The target is 2-amino-3-carboxymuconate-6-semialdehyde decarboxylase from Rhabditomorpha, possibly a single domain of it.

Target sequence: MLIAGNGRDGDAHVGDGGRTDRQKIDVHAHVLPRYIPDFAQKFGYAGFVTLDHRADGTTHMMKDGKLFRVVEPNCFDIQARLKDLDSARVDVQCLSTVPVMFSYWAKPEHTEEISRFVNDDLLAQCQHAPDRLIPLATLPMNDIPRAVQVGSYGN

Starting antibody Fv, numbered sequentially along each chain: VH: EVQLEESGPELVRPGTSVKISCKASGYTVTKYNIGWVKQRPGHGFEWIGDIYPGSGAITNNEKFRGKAILTADTSSSTAYMQLSSLTSEDSAVYFCARTVSGGNGFEYWGQGTSVTVSS VL: DIVLTQAAFSNPVTLGASASISCRSSKSLVNEDGIIEFYWYLQKPGQSPQLLIYQNKPSESGAPDRFSGSGSGTDFTLRISRVEAEDVGVYYCAQATYDPDTFGGGTKLEIK

Here is the predicted structure of the unmutated complex.
């Protein structure tokens, strides 16, 4: 069971599986959901991000109506991510949700809802290539009793 | 059609306050920032601040801290700017404007509200 | 604050000729995340500003195709081919890459 209790990166190596090749493992990388619900509207307060997928092919991460950063397709598009992994000769990548989605500053019940959403999305994304993409679950750390419950969900 | 309609011209005395309205139509008001911009002859444009009606988040130009207070009422699709402690330096045309999709520049502008502070 | 510098007047141009308007930023407008927010506005006499160019491309609300933006970093140019009488006004550059948003002083287009 993988529990993303900290969001910290670490290295892990799977041993050589064959005569000549070493399996390369990227032990911690981040993903975004392709589509993020408008949590600011749903919960009624500021600070949540969304994605604006523009007609020209670029994607803008928006926070309270303002541009926060431009994101590359490999952040939310599994095929683009797998293509980048192939180019870098990375066999396995361990994924967690981009930290801005953790929303630990939000009310505990809203953080829990967001955590369930991002964990479900992460699992769905990794299922497209289960031999290549290993999910790390996200916990709602602003309420420790809730975090324990959500953590058992994400394995 | 996106439209921003500002309240009419104001002639006010120094030391008082004025509140300018900006009624938005033709789009979902909770999904875009509305910014406020000051224009004086010879001084060009100065950005005052933005409000995001969807969350109530405000970004202020520090130069207008304490001078301008931004609010919005989503039920009426109207943004407001209150200017306080008026001086002759506050005499200007004030525009509200809606941002572009996916950026912070201004795509649609109100007609401007002239504020004249006279002794 | 980012200072955007424009000459107050363009070189006078005849109708149908090309004009160029320059804007120089005191700092590169490409931030550490690679974001650039640079804009050109036109204010015709007695009117509100209108957005012409968004990050060197015509706005969707829409500049005629004879307006084009170019440049990057600190130096930007608005080019107007085939100048028309309706192009008379003051052209402002603006940046929103860095807080606070700032505008150039404006360049008045003059026609001979």

All structures and binding outcomes here are predictions, with no measured affinities behind them.

## Mutant 1

Heavy-chain T59S/S101T is predicted to bind worse than the starting design, the initial reference. In that design, T59 in CDR-H2 rests against target K66, and S101 in CDR-H3 makes a backbone hydrogen bond with target R54. The mutant removes a methyl group at one site and adds one at the other. It has no reliable pose, and the two effects cannot be separated.

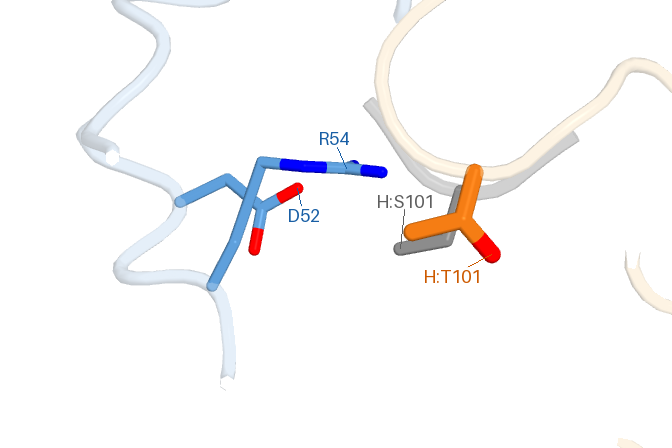
Heavy-chain S101T near target D52 and R54, with the old side chain gray, the new one orange and target residues blue. Dashes in these pictures mark polar contacts in a single prediction; only those that persist from model to model count as bonds in the text.

## Mutant 2

Predicted binding is weaker with heavy-chain S101N/G102I, and its placement is uncertain. Both original residues make backbone hydrogen bonds, S101 with target R54 and G102 with target H60. A branched isoleucine may restrict a backbone shape that glycine allows, though the asparagine could also contribute.

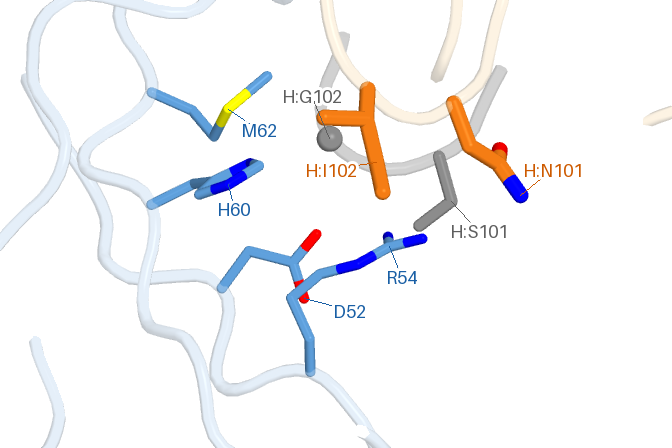
Heavy-chain S101N/G102I with target D52, R54, H60 and M62.

## Mutant 3

Heavy-chain S101D is predicted to strengthen binding. Where serine offered a backbone hydrogen bond, aspartate forms a salt bridge with target R54. It also sits near the negatively charged target D52, but the attraction apparently outweighs that repulsion. This mutant becomes the reference.

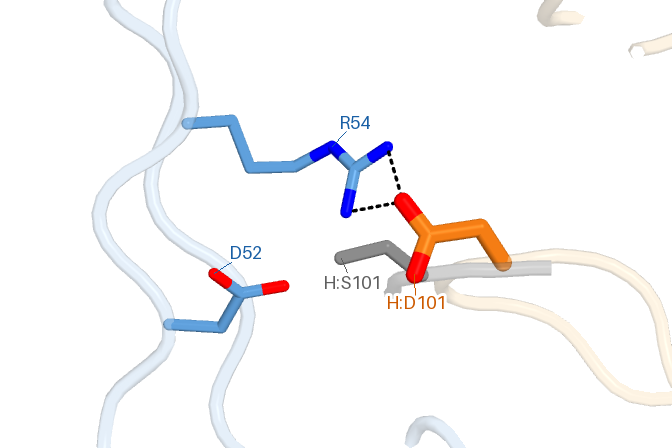
Heavy-chain S101D beside target D52 and R54.

## Mutant 4

Heavy-chain N33Y/D101T is expected to hurt badly. N33 in CDR-H1 hydrogen-bonds to the backbone of target D64 and G65 and lies against K66, a fit that a bulky ring may spoil. Threonine at 101 also gives up the charge that pairs with target R54. No dependable pose emerges, and either change could be responsible.

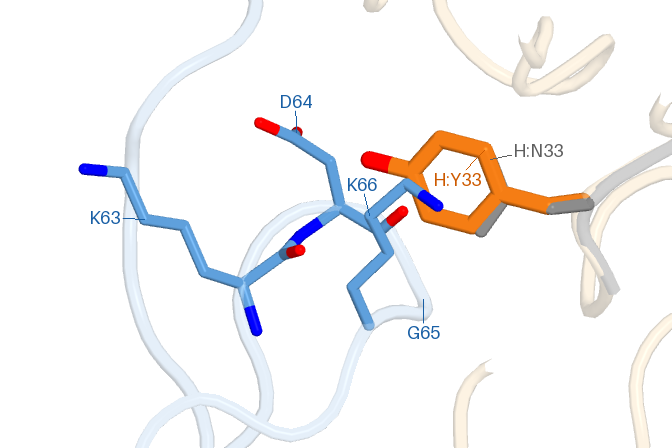
Heavy-chain N33Y, overlaid on the reference pose, with target K63, D64, G65 and K66.

## Mutant 5

With heavy-chain D50Y, predicted binding is much weaker. D50 in CDR-H2 sits against target K66 and forms a salt bridge with it. Tyrosine is larger and neutral, so the lysine probably loses its charge partner and may be crowded too, although the mutant's pose is unresolved.

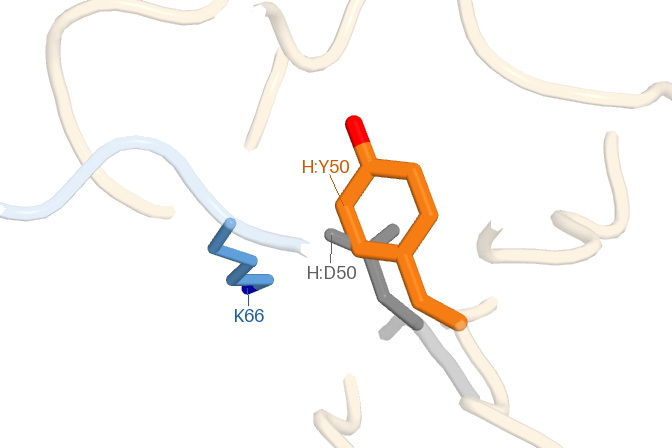
Heavy-chain D50Y and target K66.

## Mutant 6

Heavy-chain Y52V is predicted to bind far worse, without a settled pose. The ring of Y52 in CDR-H2 lies against target D64 and G65. Glycine leaves its backbone exposed to a flat partner, and short, branched valine probably cannot cover that surface.

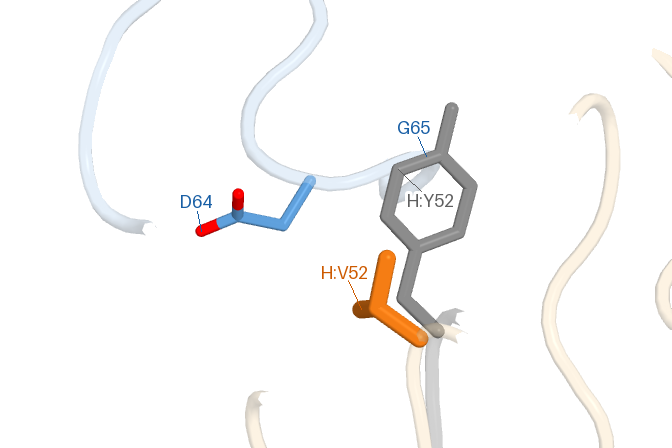
Heavy-chain Y52V, overlaid on the reference pose, beside target D64 and G65.

## Mutant 7

Combining heavy-chain G102H/G103R with light-chain I35P is predicted to weaken binding sharply. In the reference, G102 has its backbone bond with target H60, G103 makes no lasting contact, and I35 in CDR-L1 nestles against target L67, R69 and V70. Replacing glycines and introducing proline could distort both loops, but no trustworthy pose shows which matters.

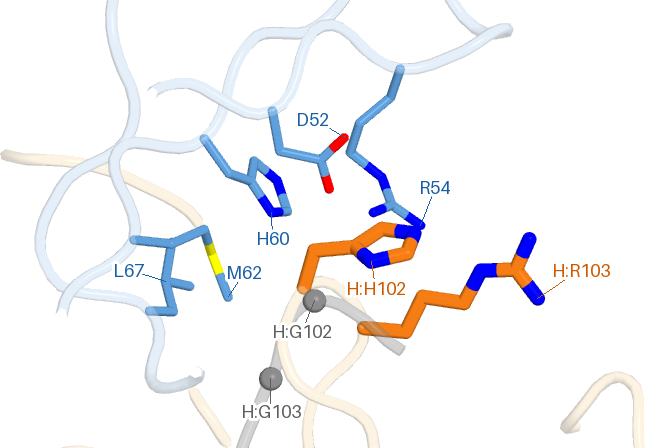
Heavy-chain G102H/G103R, overlaid on the reference pose, with target R54, H60, M62 and L67.

## Mutant 8

Heavy-chain N33Y/D101E with light-chain I35Y is predicted to bind much more weakly. The changes remove the amide that bonds to the target's D64–G65 backbone, lengthen the acid facing target R54 and put a ring by target L67. The pose is unreliable. Both mutants carrying N33Y fare poorly, but neither isolates it.

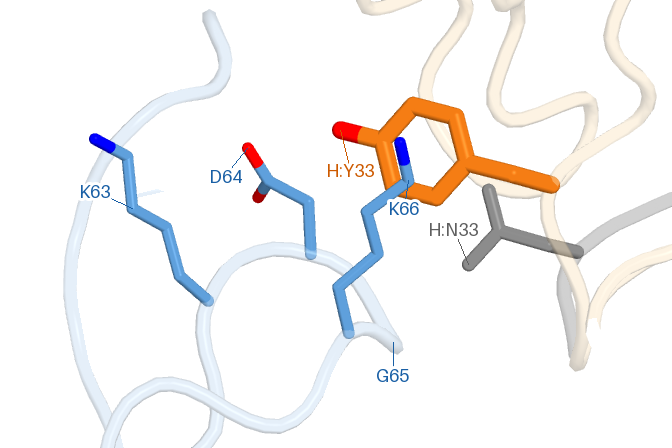
Heavy-chain N33Y near target K63, D64, G65 and K66.

## Mutant 9

On its own, heavy-chain D101E is expected to hurt. Glutamate remains close to the like charge of target D52 but loses the salt bridge with R54. The extra methylene seems to misplace the carboxylate, keeping the cost of the charge without its benefit.

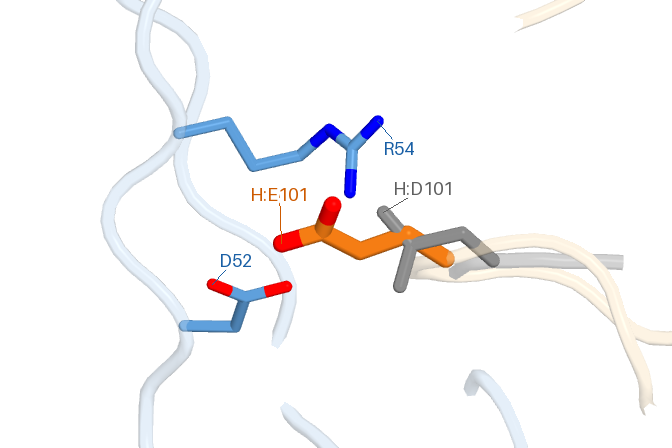
Heavy-chain D101E beside target D52 and R54.

## Mutant 10

Predicted binding is far weaker for heavy-chain Y52M/A57I. Y52 covers target D64 and G65, and the small A57 also touches D64. Flexible methionine may replace the flat ring poorly, and isoleucine may crowd the aspartate. With no firm pose, both remain possibilities.

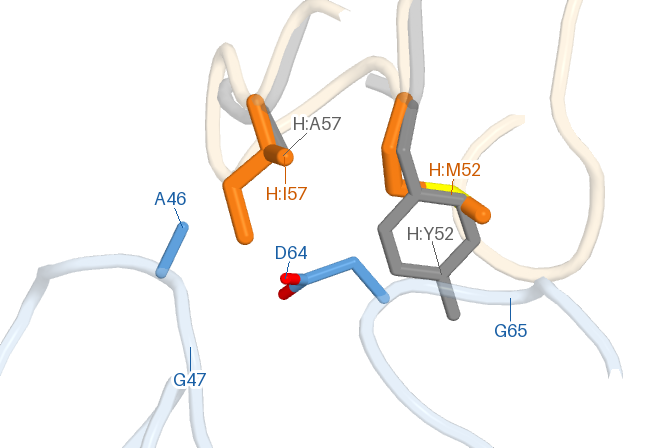
Heavy-chain Y52M/A57I, overlaid on the reference pose, with target A46, D64 and G65.

## Mutant 11

Heavy-chain Y52W is predicted to bind much worse and cannot be placed with confidence. Tryptophan keeps an aromatic face for target D64 and G65, but it is wider and lacks the hydroxyl. Together with the valine result, this suggests that the site needs tyrosine's particular size and shape.

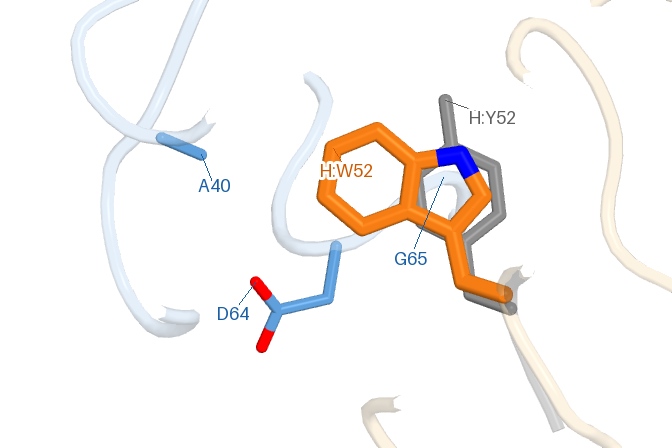
Heavy-chain Y52W with target A40, D64 and G65.

## Mutant 12

Heavy-chain Y52L/A57N plus light-chain I35K is expected to hurt severely, and its pose is undetermined. The ring over target D64 and G65 is lost again, and a larger polar residue replaces alanine beside D64. Lysine brings positive charge to where isoleucine met target L67, R69 and V70, possibly repelling the arginine. Any of these could contribute.

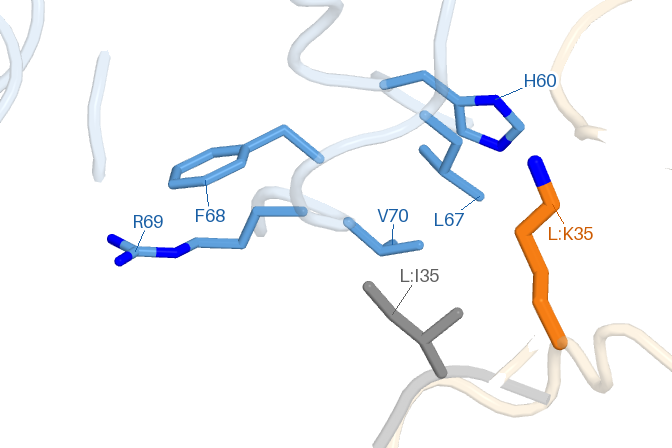
Light-chain I35K, overlaid on the reference pose, with target L67, F68, R69 and V70.

## Mutant 13

Heavy-chain S55G is predicted to weaken binding. S55 in CDR-H2 touches target A46 and hydrogen-bonds to D64. The mutant has no clear pose, but losing the hydroxyl and the small packing surface is a plausible cause.

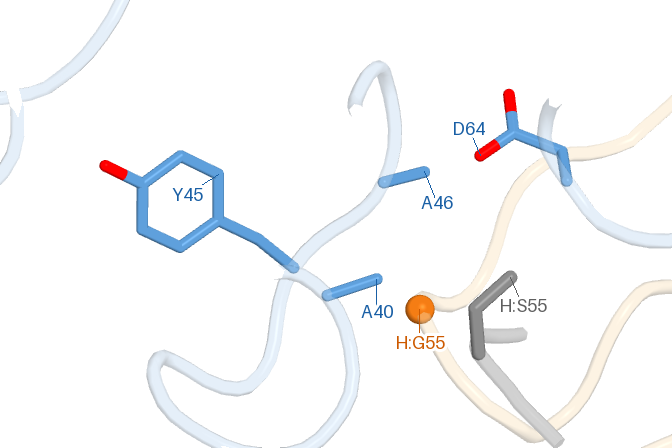
Heavy-chain S55G near target A40, Y45, A46 and D64.

## Mutant 14

Heavy-chain S55T with light-chain I35V/D101F is predicted to bind more tightly. Threonine preserves serine's contacts with target A46 and D64. Valine retains L67 but no longer reaches R69 or V70. In CDR-L3, F101 only grazes target K66, where the aspartate had no persistent contact.

Elsewhere, light-chain D33 gains a salt bridge with target R69, and heavy-chain N104 settles against L67. Heavy-chain N33 loses its bond to target G65, and heavy-chain D50 its packing against K66. The smaller valine may give D33 access to the arginine, though no mutation is tested alone. All three are carried into the new reference.

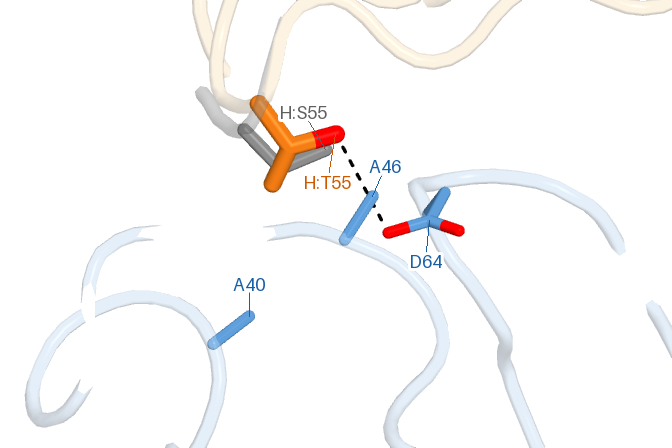
Heavy-chain S55T with target A40, A46 and D64.

## Mutant 15

Predicted binding is stronger with heavy-chain G56R and light-chain E37Q, and both are kept. Neither glycine nor arginine at 56 holds a contact with the target, and glutamine at 37 brushes target L67 just as glutamate did. These contacts do not explain the gain.

Other residues shift: light-chain D33 adds a backbone-to-backbone hydrogen bond with target V70, and heavy-chain D101 gains a backbone bond with R54 while again lying near D52. Any influence of the mutations may be indirect.

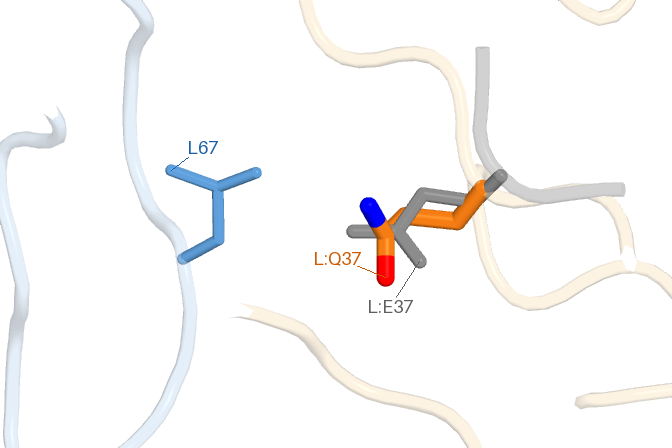
Light-chain E37Q beside target L67.

## What the predictions favor

Mutant 15 is the best design, with a confidently modelled interface and far stronger predicted binding than the start. It carries heavy-chain S55T/G56R/S101D and light-chain I35V/E37Q/D101F.

Final sequence: VH: EVQLEESGPELVRPGTSVKISCKASGYTVTKYNIGWVKQRPGHGFEWIGDIYPGTRAITNNEKFRGKAILTADTSSSTAYMQLSSLTSEDSAVYFCARTVDGGNGFEYWGQGTSVTVSS VL: DIVLTQAAFSNPVTLGASASISCRSSKSLVNEDGVIQFYWYLQKPGQSPQLLIYQNKPSESGAPDRFSGSGSGTDFTLRISRVEAEDVGVYYCAQATYDPFTFGGGTKLEIK

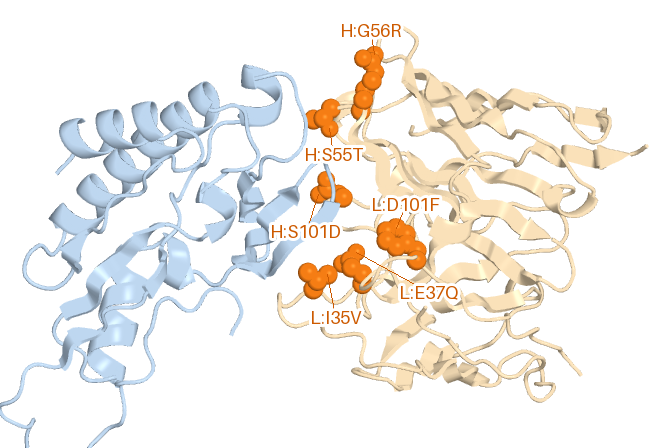
The final complex, with the target pale blue, the binder pale orange and side chains that differ from the start as orange spheres.

The predictions favor a close fit around the target's D64–G65 loop: heavy-chain tyrosine at 52, a small hydroxyl-bearing residue at 55 and, less certainly, the original N33 and A57. Nearby positive charges are best met by aspartates, with heavy-chain D50 facing target K66, heavy-chain D101 facing R54 and light-chain D33 facing R69. Heavy-chain G102 supplies a backbone bond to target H60, while heavy-chain N104 and a compact hydrophobic residue at light-chain 35 cover target L67.

On the heavy chain, the predictions argue against replacing Y52, even with tryptophan, and against tyrosine at 50, glycine at 55 or the longer glutamate at 101. Larger residues at heavy-chain 33, 57, 102 and 103, and proline, tyrosine or lysine at light-chain 35, also look unfavorable, though they appear only in combinations.